# Reshaping a nanobody against a Cof-like hydrolase

Our target was a Cof-like hydrolase from Lentilactobacillus, or possibly one domain of it. The site consisted of a short strand, the helices beside it and a few loop residues.

The target sequence: MPDKLAVFDLDGTLCDAGTLAVSAATIAALDHLKATGVLPVVASGRSYYEVKDLLELLDLHTFILANGCYIVYHDQVIQNYQFPTAAIEDVLAVATAHHDAVGFFNQRGFAISEMTPLTRQHVARMRVTNVPIDRYYYRHAPVNFLNLYMTGEKDAAYQARFKDQLSILRYAPDAVDVMPTTVSKASGILKIKARLHQPSAPVYVFGDQNNDLSMFDLADYGIAMRQSSAPLKQKAAYVATSAHGVLEGLKHYQLIK

The starting nanobody: QVQLVESGGGLVQAGGSLRLSCAASGYTFSTYAMGWFRQAPGKEREGVAAMSKDGIVSLYADSVKGRFTISRDKGKNTVYLQMDSLKPEDTATYYCAAFRDLRYMDNPDHWGQGTQVTVSS

The two are predicted to dock like this:
Amino acid sequence: MPDKLAVFDLDGTLCDAGTLAVSAATIAALDHLKATGVLPVVASGRSYYEVKDLLELLDLHTFILANGCYIVYHDQVIQNYQFPTAAIEDVLAVATAHHDAVGFFNQRGFAISEMTPLTRQHVARMRVTNVPIDRYYYRHAPVNFLNLYMTGEKDAAYQARFKDQLSILRYAPDAVDVMPTTVSKASGILKIKARLHQPSAPVYVFGDQNNDLSMFDLADYGIAMRQSSAPLKQKAAYVATSAHGVLEGLKHYQLIK
Amino acid sequence: QVQLVESGGGLVQAGGSLRLSCAASGYTFSTYAMGWFRQAPGKEREGVAAMSKDGIVSLYADSVKGRFTISRDKGKNTVYLQMDSLKPEDTATYYCAAFRDLRYMDNPDHWGQGTQVTVSS
């Protein structure tokens, strides 16, 4: 029975940002946590199809994916949010009025509503070479969350239109994630804690960006990577100073030797 | 018959770079994860870098992460190791290996003959 929870962001924390490059020491550290009563958990905006092989390599069986839309606890799916068709069509109507493309994402794949100059730039930056185009993807496949492909000056309009219904979380100069306001990495941690036999177990959180702020507010101990944003460092209980901030933070709290 | 042939080794000064290549034949390139191992005289062979069969996930030894980059070219059935910021401690025979997936890198199915890398101080 785990008596502690350690939650790790992927990009820029457990692995390199933009690639899934990990070190052998990271695997050894995770194995030590599992052997000593600490439940290691990944919390990421990525979908399952992007990270399946990484999760298998790390031997992780509890994870929060798609910013909380998809949650697995000991190999059992405990959350699989289904974006309602009406809500998707509302987003599409606003996006059409703004000439913004929409992405539809699930745990097996995605499609975009159209290829625009901005989406072409975005997918090239993200090194995505095979981009399905299907404006009606949501009519024949489940959708966990959406993307909007737009620059930041449009954020306020979408935030106002979908206030109290949808969260808009910017992850790139030209793209945001869109999910229900009730779903986050932090709400995912709470769902996992509710399944523990020891719900008062301390929570250690590792992250590097503003999209980790809600997890840090929840955590007993927040560990920020050395390249983290200033707001995240201000919330951290510990700020790493080395390139291997996960190992540094784990050693600092005596979770590994 | 799977055959792995390394090339690109040699003598380089500390701080320099080398690119190793491993040409694979006798199998469909996408059916194996690929990796690089090295062995210095008097030392145990150690894993250096490995990459999943689809090229999406990579794994590095701590001593080389940030300096070495593994990649693969499906069109040429070749896996590469770009070695930058080389140190004398990187001097070793480098071996290419193929294995079922990244979880089995401790017991590769096939090995190359090796190529020597020598880094002078």
């Amino acid at each position: 029975m785990p008596d502690k929870l350690a939650v790790f962001d992927l990009d820029g924390t457990l692995c390199d940002a933009g690639t899934l490059a990990v070190s052998a020491a990271t695997i050894a550290a995770l194995d030590h946590l599992k052997a000593t009563g600490v439940l290691p958990v990944v919390a990421s905006g990525r979908s399952y199809y992007e990270v399946k092989d990484l999760l298998e390599l790390l031997d992780l069986h509890t994870f929060i994916l798609a910013n909380g839309c998809y949650i697995v606890y000991h190999d059992q799916v405990i959350q699989n949010y289904q974006f309602p068709t009406a809500a998707i069509e509302d987003v599409l109507a606003v996006a059409t009025a703004h000439h913004d493309a929409v992405g539809f994402f699930n745990q097996r794949g995605f499609a975009i509503s159209e290829m625009t100059p901005l989406t072409r730039q975005h997918v090239a930056r993200m090194r995505v070479t095979n981009v399905p185009i299907d404006r009606y993807y949501y009519r024949h496949a489940p959708v966990n969350f959406l993307n909007l492909y737009m620059t930041g000056e449009k954020d306020a309009a979408y935030q106002a239109r979908f206030k109290d219904q949808l969260s808009i979380l910017r992850y790139a100069p030209d793209a945001v994630d869109v999910m229900p306001t009730t779903v986050s990495k932090a709400s995912g941690i709470l769902k996992i804690k509710a399944r523990l036999h020891q719900p008062s177990a301390p929570v250690y959180v590792f992250g590097d960006q503003n999209n980790d702020l809600s997890m840090f507010d929840l955590a007993d101990y927040g560990i920020a990577m050395r390249q983290s944003s200033a707001p995240l460092k201000q919330k951290a209980a510990y700020v790493a100073t080395s390139a291997h901030g996960v190992l540094e933070g784990l050693k600092h709290y005596q979770l590994i030797k | 018959q799977v055959q792995l042939v390394e090339s690109g080794g040699g003598l380089v000064q500390a701080g320099g770079s080398l690119r190793l290549s491993c040409a694979a034949s006798g199998y469909t390139f996408s059916t194996y994860a690929m990796g690089w191992f090295r062995q210095a005289p008097g030392k145990e062979r150690e894993g250096v870098a490995a990459m999943s069969k689809d090229g999406i996930v990579s794994l590095y030894a701590d001593s080389v992460k940030g300096r070495f980059t593994i990649s693969r070219d499906k069109g040429k059935n070749t896996v590469y190791l770009q070695m930058d910021s080389l140190k004398p401690e990187d001097t070793a025979t480098y071996y290419c290996a193929a294995f079922r997936d990244l979880r089995y890198m401790d017991n590769p199915d096939h090995w190359g003959q090796g190529t020597q890398v020598t880094v002078s101080s």

Everything here about structure and binding was predicted by computation, and none of it was measured at the bench. Residues are numbered sequentially along each chain, not by an antibody scheme.

Let us begin with how the nanobody sat. Its Ser58 in CDR2 and Tyr60 in the adjoining framework made backbone hydrogen bonds with the target's Leu20, Val22 and Ala24, much as neighbouring strands do in a sheet. Between them, the binder's Leu59 lay against a largely nonpolar patch. Further along the framework, Asp62 hydrogen-bonded to target Ser23, and Lys65 formed a salt bridge with target Asp16. From CDR3, Leu102 and Arg103 touched the target's Leu57 and Glu56, respectively.

Each variant was built on the best design so far, which I will call the template. All replacements were in the binder.

## I56W and S58D

Engineered into the template, I56W and S58D loosened predicted binding to the target. In CDR2, Ile56 had rested on target Leu20, while Ser58 had paired its backbone with target Leu20 and Val22. The variant could not be placed reliably, so we had no trustworthy new contacts to compare. A bulky tryptophan or a charged aspartate might have disturbed the strand pairing, but we cannot say which mattered. The starting design remained the template.

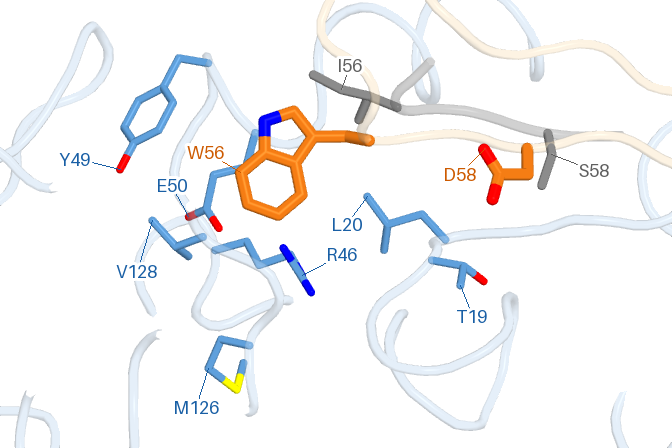
I56W and S58D, with old side chains in gray, new ones in orange and target residues, including Leu20, Tyr49 and Glu50, in blue. Only one of the repeated predictions is pictured each time, with dashes for its possible hydrogen bonds; some don't hold up in repeat predictions, and the text doesn't count them.

## I56S

Relative to the template, I56S weakened the modelled association with the target. Serine is small and polar, and it offers little of the hydrocarbon surface that isoleucine had laid against target Leu20. Lost packing was a plausible cause, although no dependable binding position emerged to confirm it. The replacement was dropped.

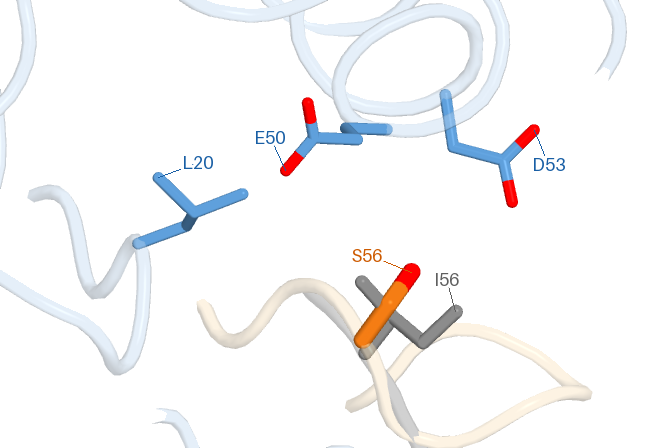
I56S, shown with target Leu20, Glu50 and Asp53.

## S52N and D54N

By prediction, S52N and D54N left the nanobody binding the target far more tightly. Consider the target's Asp53. The binder's Asp54 had held a negative charge close to it, while Ser52, also in CDR2, had made no lasting target contact. Afterwards, both new asparagines hydrogen-bonded to Asp53.

Asparagine is about the size of aspartate, but it is neutral, and its amide can donate hydrogen bonds to a carboxylate. The likely explanation is that a repulsion gave way to an attraction. Neither replacement was tried alone, so the credit belongs to the pair, and this variant became the template.

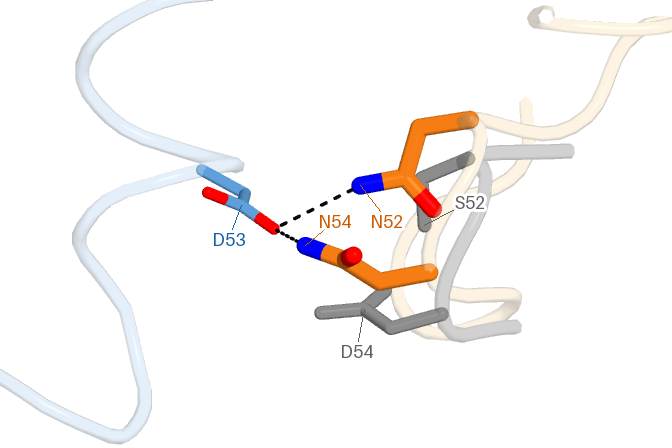
S52N and D54N beside target Asp53.

## I56S alongside Asn52 and Asn54

When I56S was made in the new template, the direction of predicted binding was downward. Here Ile56 had only grazed target Leu20 and Asp53, whereas the serine lay against Asp53 and hydrogen-bonded to it. Other contacts shifted as well. The binder's Val57 left target Leu20 and met target Leu57, and its Asp62 lost a hydrogen bond to the backbone of target Ala25.

So a new hydrogen bond did not guarantee a better design, perhaps because the rearrangement elsewhere cost more than the bond returned. Serine had now fallen short in two backgrounds, and Ile56 stayed.

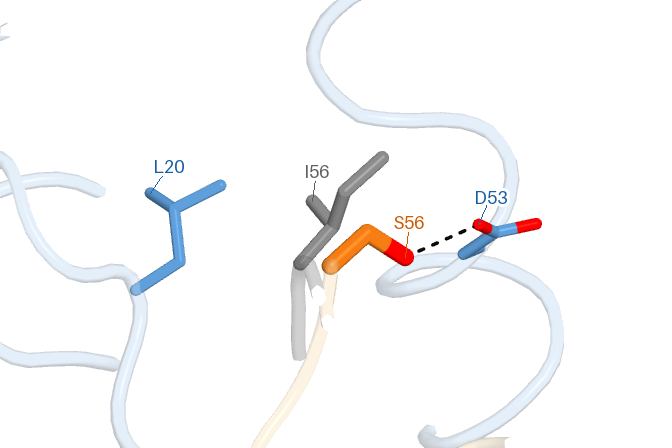
I56S, shown with target Leu20 and Asp53.

## T31N and D101S

Following T31N and D101S, computed binding was essentially unaltered. Position 31 in CDR1 and position 101 in CDR3 had no persistent contact with the target, before or after. That may be why even the removal of a charge passed unnoticed. Neither replacement was kept.

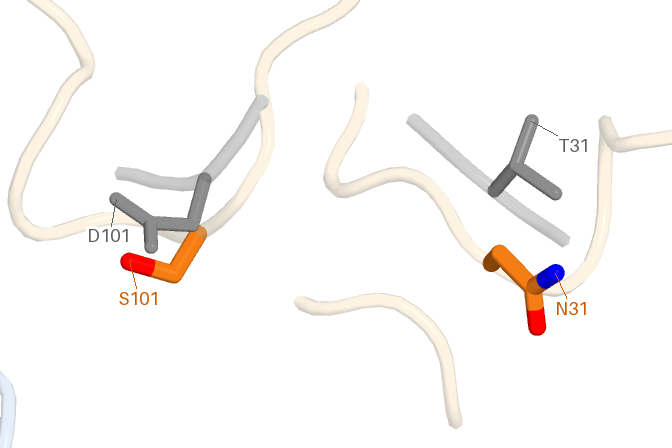
T31N and D101S, with no target residue near enough to draw.

## R100K

After R100K, the expected affinity was about the same. This exchanged one long, positively charged side chain for another in CDR3, and neither engaged the target steadily. A conservative change outside the contact surface presumably had little to act on. The template kept its arginine.

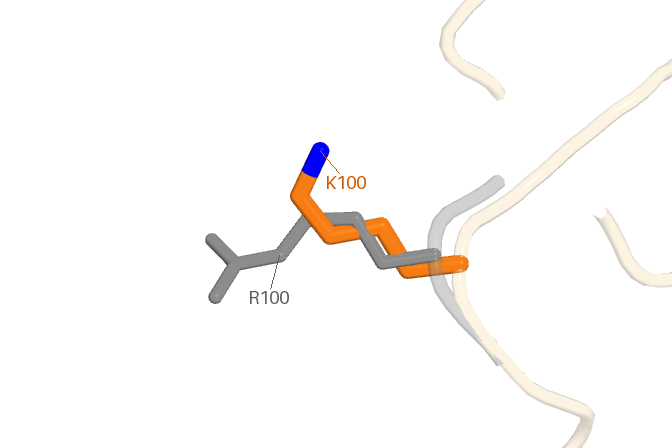
R100K, with no target residue within drawing distance.

## S58K

Introduced into the template, S58K greatly loosened predicted binding. Ser58 had been hydrogen-bonded, backbone to backbone, with target Val22, and with lysine there the nanobody found no convincing placement.

You might expect a backbone contact to tolerate almost any side chain. But strands must come close to pair, and their side chains have to fit in the space that is left. My inference is that a long, charged lysine did not fit where a small serine had. Ser58 was retained.

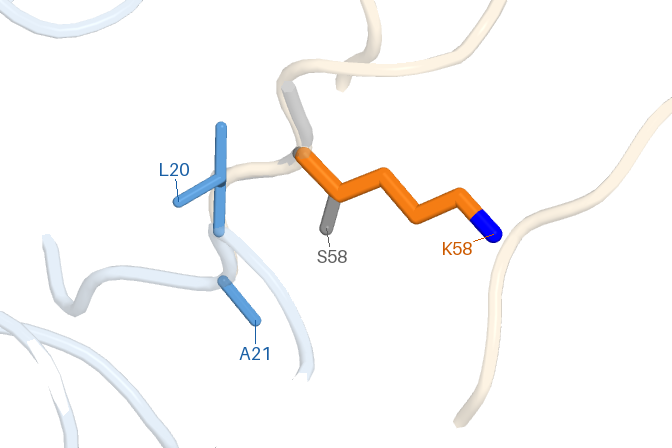
S58K laid onto the template's pose, beside target Leu20 and Ala21.

## L59A

Compared with the template, L59A sharply weakened the computed association. Leu59, in CDR2, had nestled against target Val22, Ser23, Ala24 and Ile27, where the strand runs into a helix. The alanine variant had no reliable bound arrangement. Cutting leucine back to a methyl group probably left that patch uncovered and removed hydrophobic support for the backbone pairing on either side. The leucine stayed.

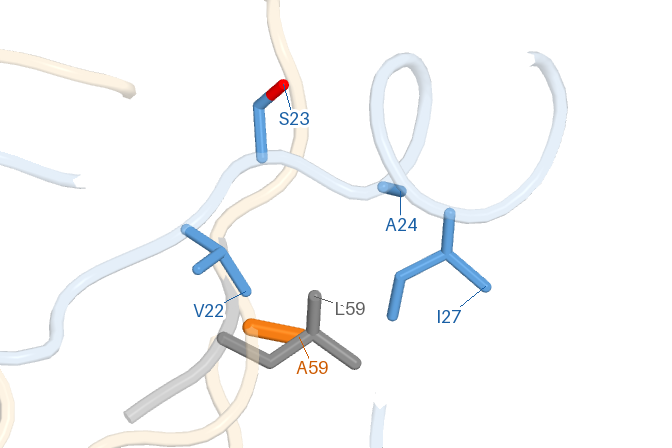
L59A laid onto the template's pose, with target Val22, Ser23, Ala24 and Ile27.

## Y104A

In the prediction, Y104A left the nanobody holding the target more tightly. Neither the tyrosine nor the alanine at this CDR3 position made a steady target contact, so the contacts did not explain the gain. Removing a large ring may have changed how the loop settled, but that is conjecture. Ala104 joined Asn52 and Asn54 in the template.

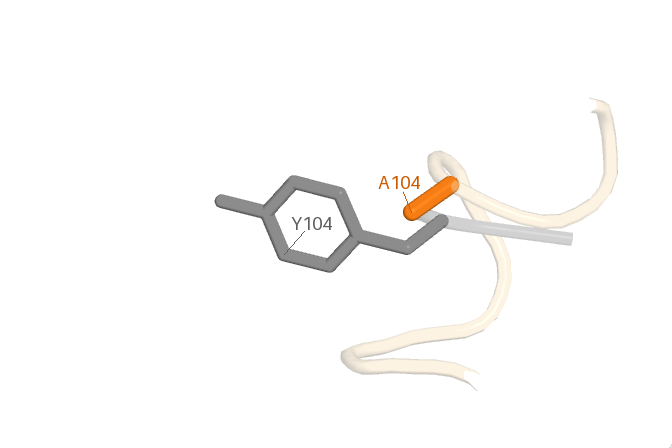
Y104A, with no target residue close enough to show.

## N54Y and L102N

For N54Y with L102N, predicted binding went steeply downward. Asn54 in CDR2 had hydrogen-bonded to target Asp53, and Leu102 in CDR3 had leaned on target Leu57. The variant's position on the target was uncertain.

Each replacement offered a possible mismatch: a bulky aromatic ring where a compact amide had met a carboxylate, and a polar amide where two leucines had touched. Their effects could not be separated, and both were discarded.

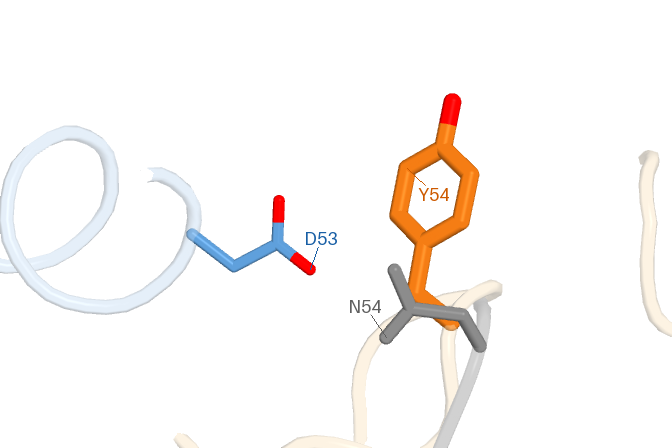
N54Y laid onto the template's pose, next to target Asp53.

## M105F

Following M105F, modelled binding was much as before. A flexible hydrophobic side chain in CDR3 became a more rigid, aromatic one, but neither kept up any contact with the target. That was consistent with the lack of effect, and the template retained Met105.

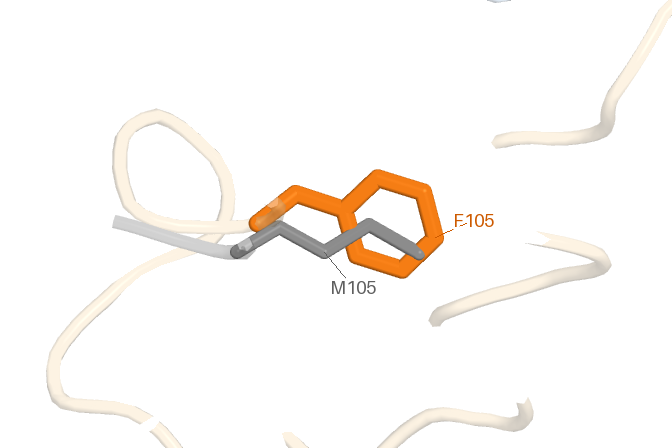
M105F, with no target residue near enough to appear.

## I56H and R103H

After I56H and R103H, the predicted affinity was far lower. Ile56 had only brushed target Leu20 and Asp53, but Arg103 was well engaged in this template. It formed a salt bridge with target Asp31, lay against target Leu57 and hydrogen-bonded to that residue's backbone, despite the nearby positive charge of target Lys34.

The variant gave no credible binding geometry. Histidine is shorter than arginine and mostly uncharged at neutral pH, so it would probably struggle to preserve those contacts. Remember, though, that position 56 had already proved sensitive, so either replacement could have contributed. Neither was carried forward.

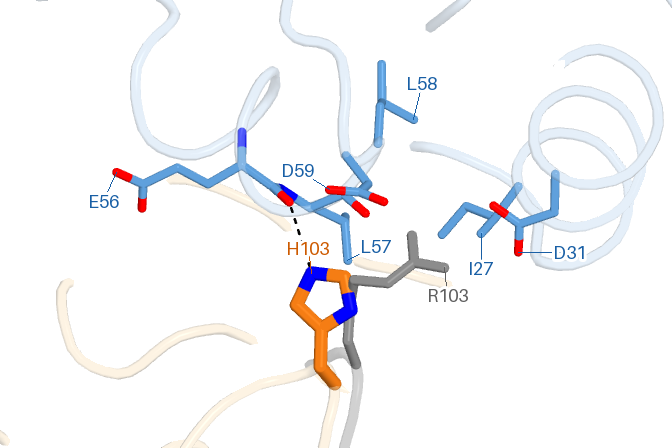
R103H among target residues including Asp31, Glu56 and Leu57.

## F99I and R100K

Built into the template, F99I and R100K tightened computed binding. Neither CDR3 position touched the target consistently, with the old residues or the new, so again the contacts offered no explanation. R100K alone had been neutral, which hints at F99I. That test preceded Y104A, however, and isoleucine was never tried alone, so a joint effect remained possible. Both replacements entered the template.

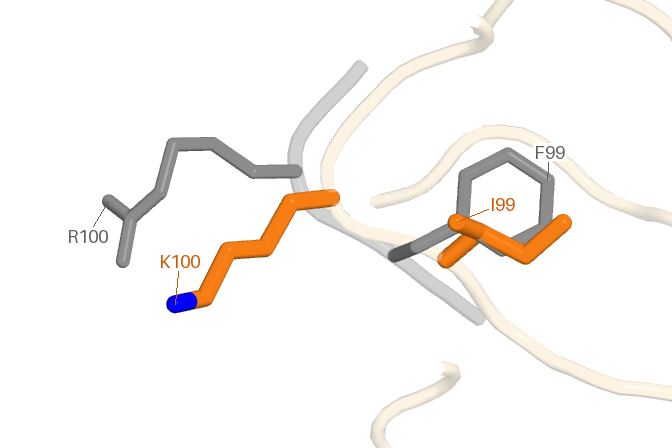
F99I and R100K, with no target residue close enough to draw.

## S58Y and R103S

Relative to the template, S58Y and R103S severely weakened the predicted association. Ser58 had paired with the backbone of target Leu20 and Val22, while Arg103 had held target Asp31 and Leu57. No well-defined complex emerged for the variant. Tyrosine may have crowded the strand, as lysine seemed to, and serine lacks both the reach and the charge of arginine. Either or both could have been responsible, and the template stood.

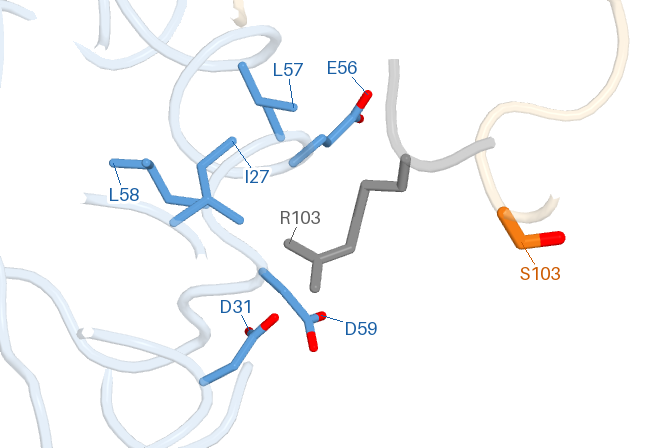
R103S laid onto the template's pose, with target residues including Ile27, Asp31 and Leu57.

## The design with S52N, D54N, F99I, R100K and Y104A

The best design overall carried these five replacements. It was predicted to bind far better than the starting nanobody, and its interface was modelled with confidence.

Its sequence: QVQLVESGGGLVQAGGSLRLSCAASGYTFSTYAMGWFRQAPGKEREGVAAMNKNGIVSLYADSVKGRFTISRDKGKNTVYLQMDSLKPEDTATYYCAAIKDLRAMDNPDHWGQGTQVTVSS

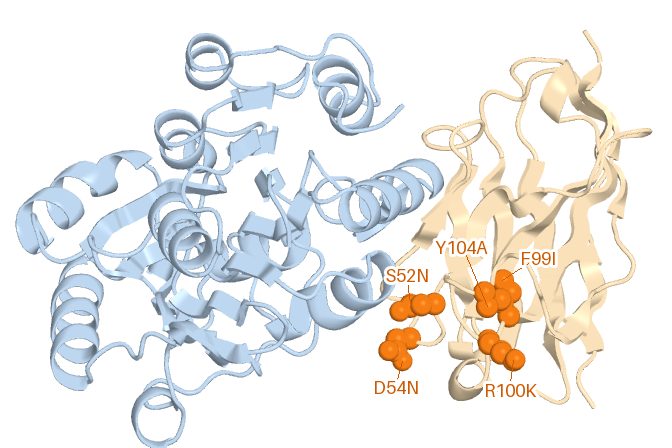
The whole final complex, with the target in pale blue, the binder in pale orange and the side chains that differ from the start as orange spheres.

## What this target wanted from a binder

So what should we take away? The predictions favored a binder strand paired with the target's backbone from Leu20 to Ala24, through the binder's Ser58 and Tyr60. They favored a small side chain at binder position 58 and a substantial hydrophobic one at 59. The binder's Val57, Tyr60, Asp62 and Lys65 also made contacts, but were never varied.

Opposite target Asp53, the predictions preferred neutral hydrogen-bond donors, the asparagines at binder positions 52 and 54. In CDR3, the best design kept Leu102 against target Leu57 and a long, positive Arg103 reaching target Asp31, although those two were changed only in combination. Ala104, and Ile99 with Lys100, helped without steady target contact, for reasons that remained unclear.

The predictions argued against a negative charge facing target Asp53, a bulky or charged residue at binder position 58, trimming Leu59, and trading Ile56 for serine, even when that trade added a hydrogen bond.